The target is a bacterial IS200/IS605 family transposase.

Target sequence: MGLKRTSHAVYDTKYHLVWAPKYRKWILRGEIRKRAEEIFREIAEHHEFEIDTVEIAADHVHIFLSFPPRYSIAKVVGMLKGISASVIFKEYPEVKKELWGGEFWEDGYFARTVGDKVTVELIRK

Starting nanobody, numbered sequentially along the chain: QVQLVESGGGLVQAGDSLRLACAASGITDPGYQMGWFRQAPGKEREYIARIQYRESRIYYADSVKGRYTISRDNAKNTAYLQMNSLKPEDTANYYCAAWVFVEVGGESYLTIYWGQGTQVTVSS

Modelled complex:
Amino acid sequence: MGLKRTSHAVYDTKYHLVWAPKYRKWILRGEIRKRAEEIFREIAEHHEFEIDTVEIAADHVHIFLSFPPRYSIAKVVGMLKGISASVIFKEYPEVKKELWGGEFWEDGYFARTVGDKVTVELIRK
Amino acid sequence: QVQLVESGGGLVQAGDSLRLACAASGITDPGYQMGWFRQAPGKEREYIARIQYRESRIYYADSVKGRYTISRDNAKNTAYLQMNSLKPEDTANYYCAAWVFVEVGGESYLTIYWGQGTQVTVSS
């Protein structure tokens, strides 16, 4: 017979986030690429994001994840990009010196939901 | 307030071993990481080792891999760096570091705190 349940299911909407490195050369250094992924996963662990996949290449970053509803997409992207850049600059001072003006990632990002419904946003920062 | 206090630096001969310790206090993030940087005269600071709090995941820079071992004692909030087969090019000021998530005004940061440094000098 039926299970009668009051469900307070919070849909864990999955997002596909995309942005790009400002300069290819830093990502081509494998230790920096690996460190960027580690930082994304550290942020996720601390803030209860659930990362499905991370792909970092010289011309793109793709992250598939979910996060609690208290976070906006803009906030999550800002944290991932901002924290990782800040930490990498401190760990690798040579990167900071060559990036006069201080950008590790390109401005902007794309985001969409994953599933039957797709929403594409281009948000300039 | 976060404090990191290094100890164990000194003058040694090439081939010797040395063990550094770093005692941490004032950290509120239960998942903080600890690690070591070094800075030789006239050079940029070099990130050399890191150890996570709850996992055995460990990083070593290629320049020290195989010769240095990082460990931690969470009951004492202390990280250790065992340095073996020391070379003159290992001469540097060694800094303990902690990676700590902090929240200020609703914004999240991953802040790196630094110790005062302890000098390691390796004579040939």

All structures and binding effects described here were predicted by computation, and none was measured.

## Design 1: Gly31Asp and Glu55Tyr

In the nanobody, Gly31 of CDR1 had no stable contact with the target, while Glu55 of CDR2 sat near the like-charged target Glu45. Carrying Gly31Asp and Glu55Tyr, the nanobody was predicted to bind more strongly than the starting design, and both mutations were kept.

Tyr55 packed against Glu45, and binder Arg57 gained a salt bridge to that same residue, though binder Tyr47 lost its packing on target Glu91. Asp31 remained out of contact. Relief of charge repulsion was a plausible reason, but neither mutation was tried alone.

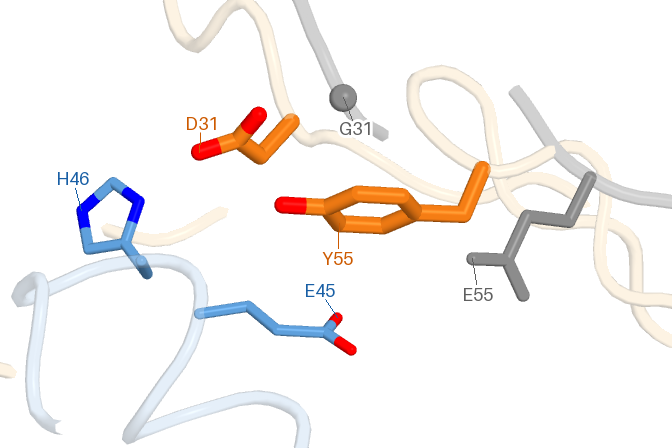
Glu55Tyr and Gly31Asp with target Glu45 and His46, showing old side chains in gray, new ones in orange and target residues in blue. Dashes in these pictures mark polar contacts in a single prediction; the discussion ignores those that don't recur across predictions.

## Design 2: Ser108Tyr and Tyr109Phe

In CDR3, Ser108 hydrogen-bonded to target His47 and lay against Met79, while Tyr109 grazed target Ile83. The predicted affinity of the Ser108Tyr and Tyr109Phe variant came out far behind the best design so far.

No reliable binding pose emerged. A ring may have been too bulky for the serine's place, although the hydroxyl lost at 109 could also have mattered.

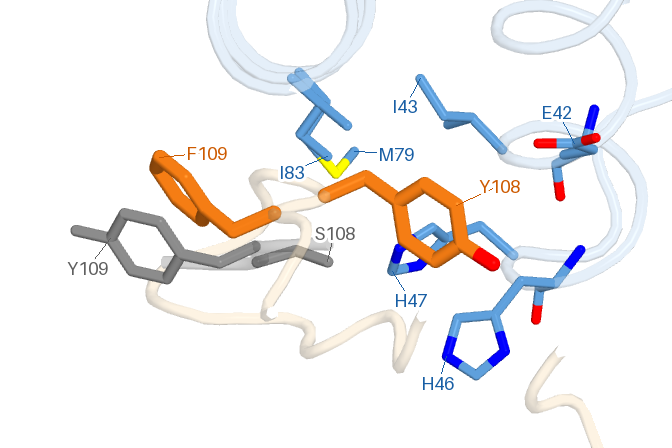
Ser108Tyr and Tyr109Phe, overlaid on the earlier pose, with target His47, Met79 and Ile83.

## Design 3: Arg57Lys and Phe101Tyr

Arg57 of CDR2 formed a salt bridge with target Glu45, and Phe101 of CDR3 packed against target Glu42, Ile43 and His46. The binding prediction for Arg57Lys with Phe101Tyr was a large loss.

The complex could not be modelled with confidence. Lysine preserved the charge, so one possibility was that the tyrosine hydroxyl was costly to bury near Ile43.

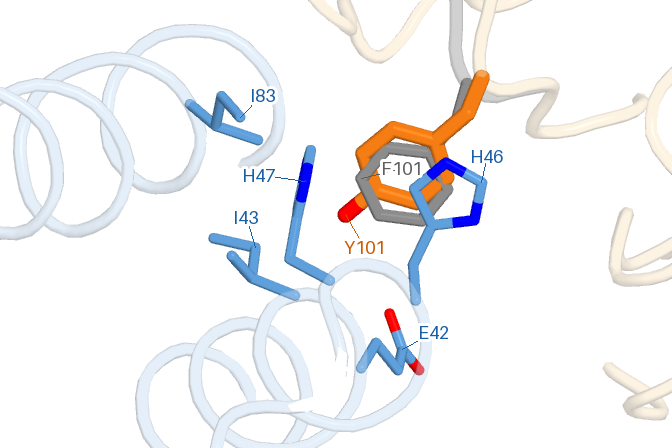
Phe101Tyr, overlaid on the earlier pose, with target Glu42, Ile43 and His46.

## Design 4: Gln33Ser and Ile112Val

Gln33 of CDR1 hydrogen-bonded to target Glu42, and Ile112 of CDR3 rested on target Lys90. With Gln33Ser and Ile112Val, the nanobody was expected to be a much weaker binder than the best design so far.

Ser33 kept the hydrogen bond, and Val112 packed on Lys90 and Val87. Framework Glu44 lost its salt bridge to target Lys97, but the contacts otherwise did little to explain so large a drop.

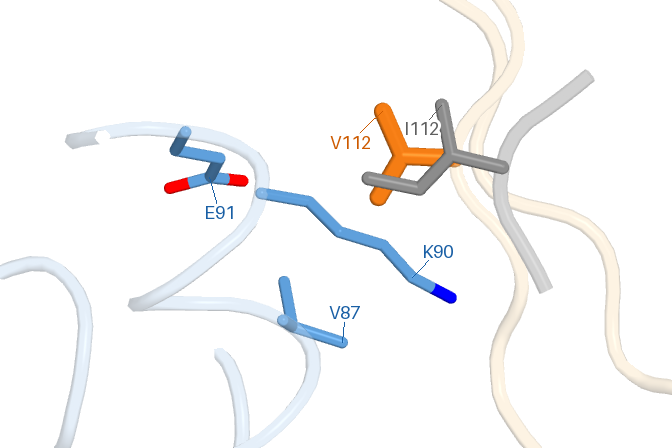
Ile112Val with target Val87, Lys90 and Glu91.

## Design 5: Arg50Thr and Ser108Thr

Arg50 of CDR2 formed salt bridges with target Glu38 and Glu42, despite lying near the positive target Arg35. Ser108 contacted target His47 and Met79. The modelled affinity of the Arg50Thr and Ser108Thr variant fell well short of the best design so far.

Its placement on the target was uncertain. Threonine at 50 could not pair with the glutamates as arginine had, and the added methyl at 108 may have caused crowding.

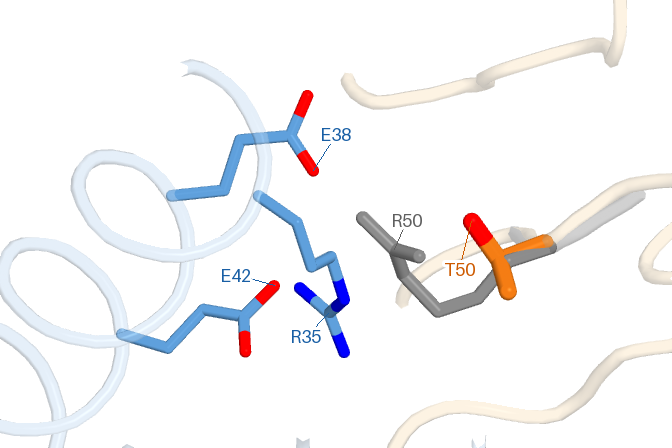
Arg50Thr, overlaid on the earlier pose, with target Arg35, Glu38 and Glu42.

## Design 6: Arg50Tyr and Tyr109Leu

These mutations replaced the arginine bridging target Glu38 and Glu42 and the tyrosine brushing target Ile83. The computed result for Arg50Tyr with Tyr109Leu was a large loss of binding.

Again there was no dependable pose. Tyrosine offered reach without charge, suggesting that position 50 needed the charge, though Tyr109 may also have supported the shape of CDR3.

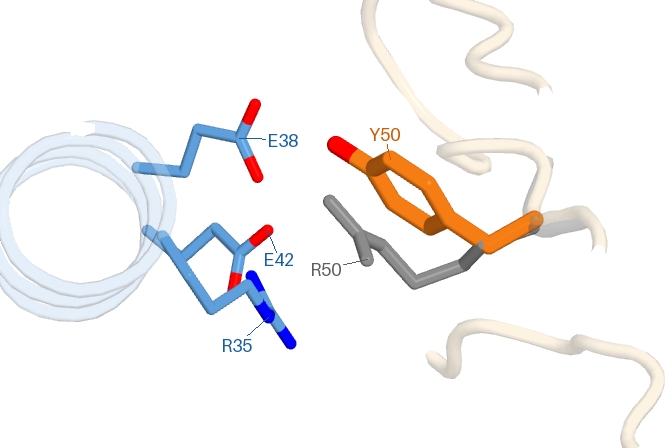
Arg50Tyr, overlaid on the earlier pose, with target Arg35, Glu38 and Glu42.

## Design 7: Phe101Trp and Glu103Asp

Phe101 lay against target Glu42, Ile43 and His46, while its CDR3 neighbour Glu103 made no lasting contact. Carrying Phe101Trp and Glu103Asp, the nanobody was predicted to bind more strongly than the best design so far, and both were carried forward.

Trp101 packed on Ile43, His46 and Ile83, and Asp103 hydrogen-bonded to His46. Binder Leu110 gave up its contact with Ile83, while framework Tyr47 gained packing on target Glu91 and Tyr92. The larger ring may have covered the hydrophobic patch better, and the shorter acid may have been better placed for the histidine. Either could have accounted for the gain.

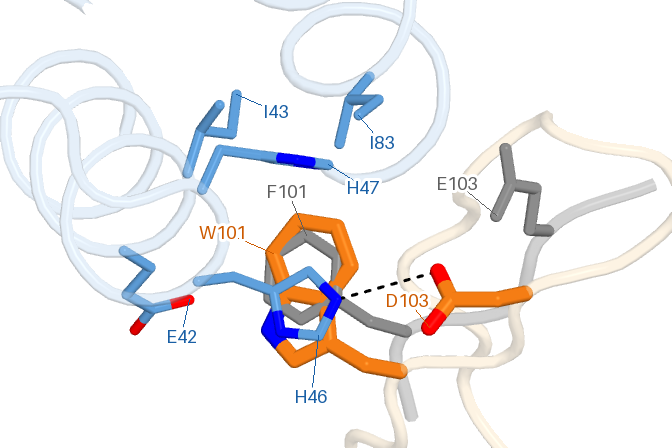
Phe101Trp and Glu103Asp with target Ile43, His46 and Ile83.

## Design 8: Pro30Ser and Gln52Asn

Pro30 of CDR1 had no persistent target contact, and Gln52 of CDR2 only skimmed target Glu42 and Glu45. The predicted affinity of the Pro30Ser and Gln52Asn variant came out ahead, making it the best design so far.

Neither new residue held a contact. Binder Trp101 added packing on Glu42 and Asp103 on His46, while Tyr55 lost its packing on Glu45. The benefit was probably indirect, perhaps through how the loops settled.

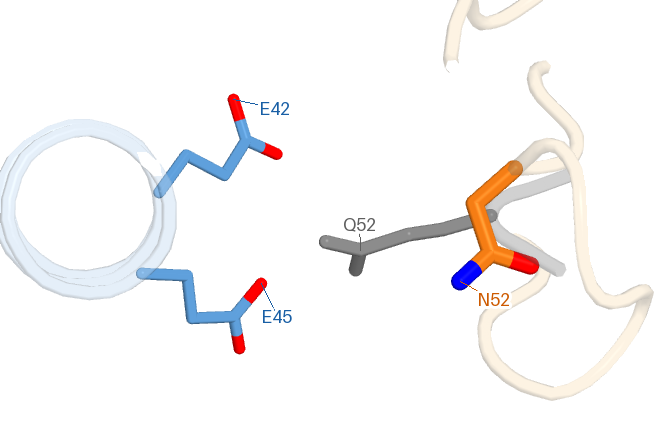
Gln52Asn with target Glu42 and Glu45.

## Design 9: Leu110Ile and Ile112Val

In CDR3, Leu110 packed on target Val87 and Ile112 on target Lys90. The binding prediction for Leu110Ile with Ile112Val was a loss.

Ile110 reached Ile83 as well as Val87 and made a backbone hydrogen bond to Lys90, which Val112 still touched. Binder Asp31 also gained contact with target His46. However, binder Tyr47 lost its packing on target Tyr92, as did Trp101 on Glu42, so the new contacts may have come at the expense of fit elsewhere.

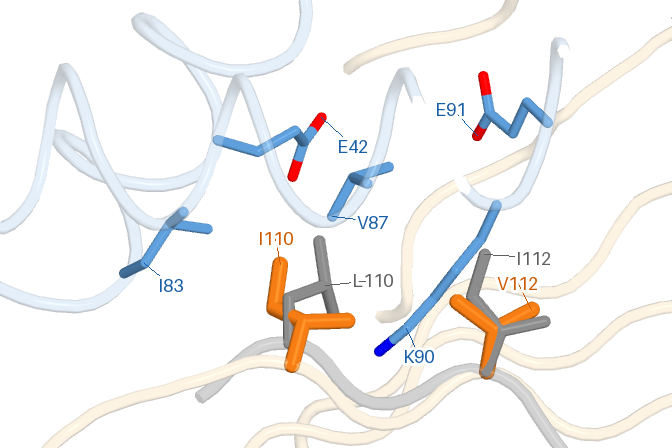
Leu110Ile and Ile112Val with target Ile83, Val87 and Lys90.

## Design 10: Arg57Lys and Glu107Asp

Arg57 formed a salt bridge with target Glu45, and Glu107 of CDR3 formed one with target Lys75. With Arg57Lys and Glu107Asp, the nanobody was expected to bind about as well as the best design so far, which stayed in place.

Asp107 kept its bridge, while Lys57 made only slight contact with Glu45. Preserving both charges was apparently enough. This also pointed toward Phe101Tyr as the problem in design 3, although the background differed.

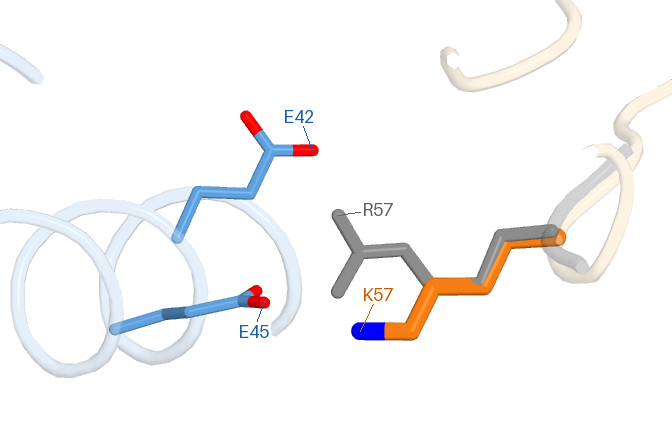
Arg57Lys with target Glu42 and Glu45.

## Design 11: Gln33Ser and Ile112Thr

Gln33 hydrogen-bonded to target Glu42, and Ile112 lay along target Lys90. The computed affinity of the Gln33Ser and Ile112Thr variant trailed the best design so far.

Both new side chains only grazed those partners. Framework Glu44 lost target Lys97 and approached the like-charged Glu94, and binder Tyr47 moved from target Glu91 and Tyr92 to Arg35. The shorter side chains may have loosened the fit enough to disturb the framework contacts.

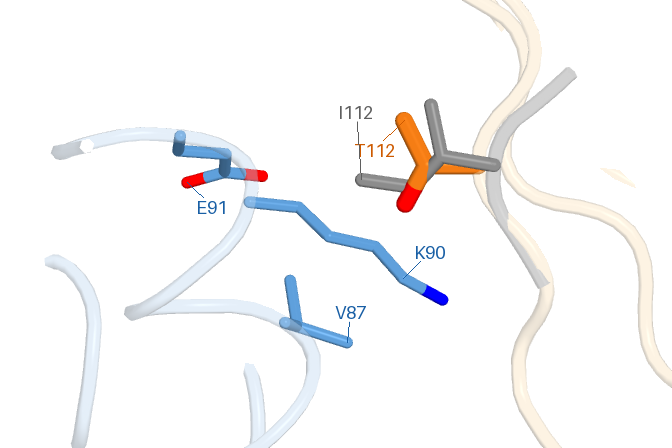
Ile112Thr with target Val87, Lys90 and Glu91.

## Design 12: Trp99Asn and Ser108Thr

Trp99 of CDR3 both packed on and hydrogen-bonded to target Glu91, and Ser108 hydrogen-bonded to target His47. The prediction for Trp99Asn with Ser108Thr was a large loss of binding.

The nanobody shifted on the target. Asn99 made only glancing contacts, and Thr108 touched His47 without the hydrogen bond. Framework Glu44, Arg45 and Tyr47 lost their holds on target Lys97, Lys90 and Glu91, respectively. The tryptophan may have anchored this side of the interface, though its effect was not separated from that of Ser108Thr.

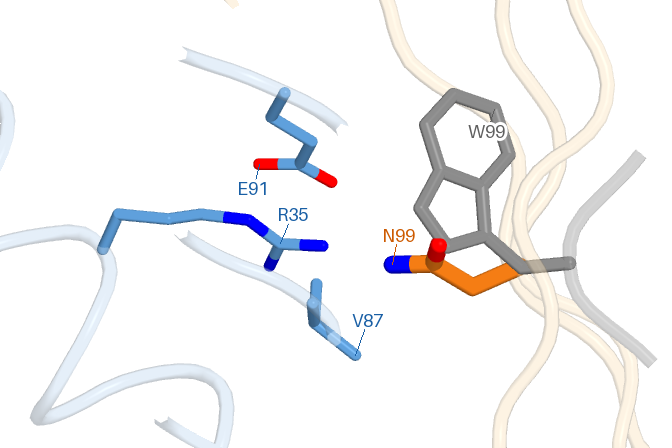
Trp99Asn with target Arg35, Val87 and Glu91.

## Design 13: Trp101His and Leu110Phe

Trp101 covered target Glu42, Ile43, His46 and Ile83, and Leu110 sat on target Val87. Carrying Trp101His and Leu110Phe, the nanobody was predicted to bind far more weakly than the best design so far.

No convincing pose was found. The smaller, more polar histidine probably suited the isoleucines poorly, and phenylalanine may have overfilled the space by Val87.

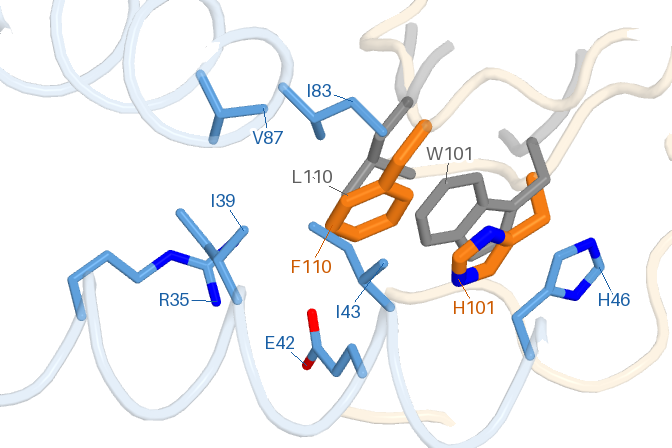
Trp101His and Leu110Phe with target Ile43, His46, Ile83 and Val87.

## Design 14: Arg57Gly and Glu107Arg

Arg57 and Glu107 held salt bridges to target Glu45 and Lys75, respectively. The predicted affinity of the Arg57Gly and Glu107Arg variant came out far behind the best design so far.

Gly57 had no stable contact, and Arg107 scarcely reached Lys75, whose charge it now shared. The contrast with design 10 suggested that charge complementarity mattered at one or both sites.

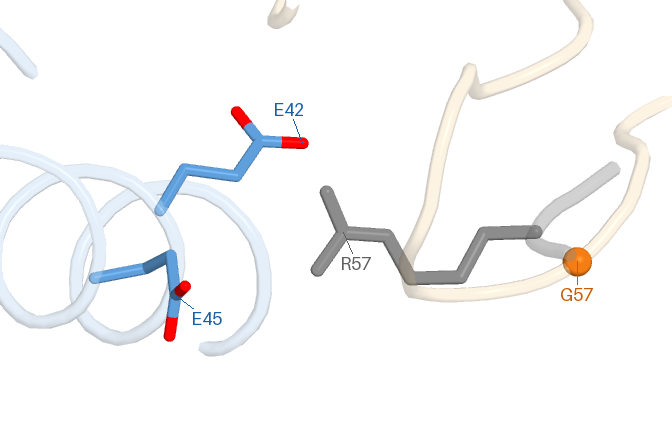
Arg57Gly with target Glu42 and Glu45.

## Design 15: Arg50Ile and Ser108Ala

Arg50 paired with target Glu38 and Glu42, and Ser108 hydrogen-bonded to target His47. The modelled outcome for Arg50Ile with Ser108Ala was a large loss of binding.

The pose was too uncertain to read contacts from. Neither nonpolar side chain could supply the old polar interactions. Alanine was unlikely to cause crowding, so any cost at 108 probably came from the missing hydroxyl.

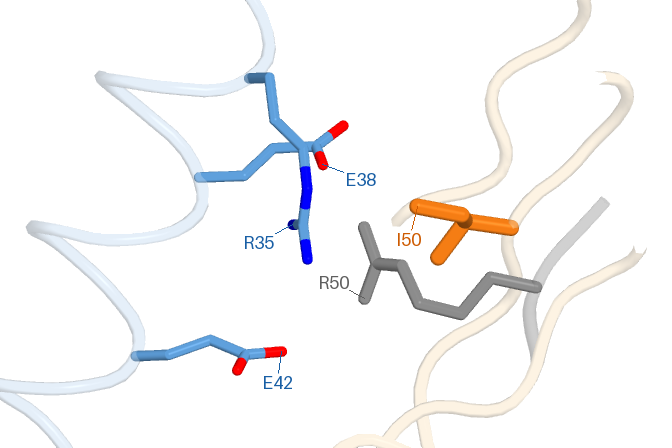
Arg50Ile, overlaid on the earlier pose, with target Arg35, Glu38 and Glu42.

## Design 16: Arg57Tyr and Ile112Leu

Arg57 bridged to target Glu45, and Ile112 packed on target Lys90. With Arg57Tyr and Ile112Leu, the nanobody was expected to be a weaker binder than the best design so far.

Tyr57 packed on and hydrogen-bonded to target Glu38, binder Arg54 took over the bridge to Glu45, and Leu112 stayed on Lys90. The contacts offered no clear explanation, though losing a positive charge near the glutamates or reshaping position 112 could have contributed.

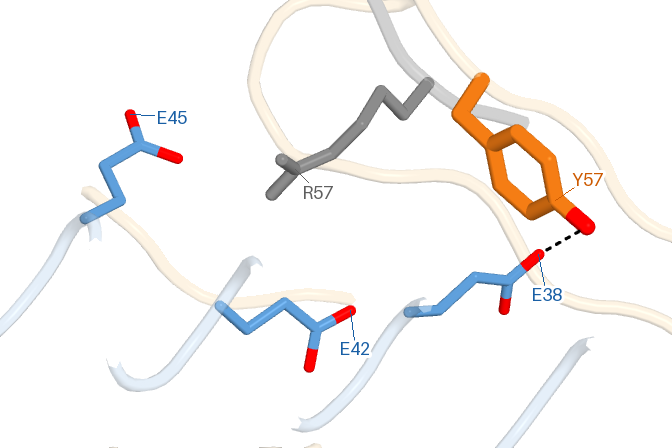
Arg57Tyr with target Glu38, Glu42 and Glu45.

## The final design and the target's preferences

Design 8 was the best overall, with a confidently modelled interface and predicted binding far stronger than the starting nanobody's. It carried Pro30Ser, Gly31Asp, Gln52Asn, Glu55Tyr, Phe101Trp and Glu103Asp.

Final sequence: QVQLVESGGGLVQAGDSLRLACAASGITDSDYQMGWFRQAPGKEREYIARINYRYSRIYYADSVKGRYTISRDNAKNTAYLQMNSLKPEDTANYYCAAWVWVDVGGESYLTIYWGQGTQVTVSS

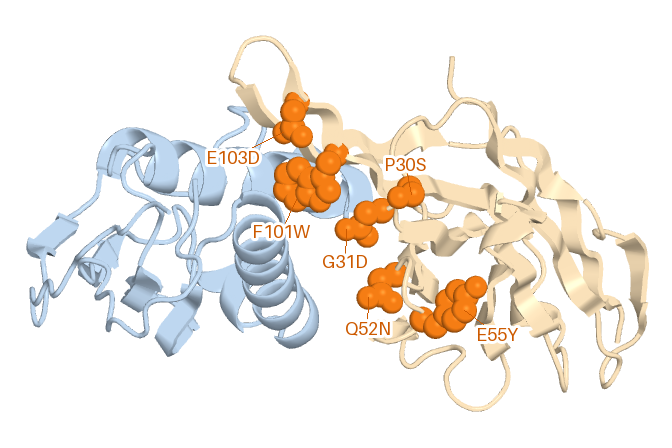
The whole final complex, with the target in pale blue, the nanobody in pale orange and side chains that differ from the start as orange spheres.

Because mutations came in pairs, preferences at single positions remained inferences. Facing the target's acidic helix, the predictions favored arginine at binder position 50 for Glu38 and Glu42, glutamine at 33 for Glu42, arginine or lysine at 57 for Glu45, and a neutral residue over an acid at 55.

In CDR3, they favored tryptophan at 101 over target Ile43, His46 and Ile83, aspartate at 103 for His46, an acid at 107 for Lys75 and serine at 108 for His47. Along target Val87, Lys90 and Glu91, they favored Leu110, Ile112 and Trp99, supported by framework Phe37, Glu44, Arg45 and Tyr47.

The changes to avoid, on these predictions, were removing or reversing the paired charges, placing tyrosine or histidine at 101, shrinking Trp99 or Gln33, and replacing Ser108 or Tyr109. Even conservative swaps at 110 and 112 appeared only in designs predicted to bind more weakly.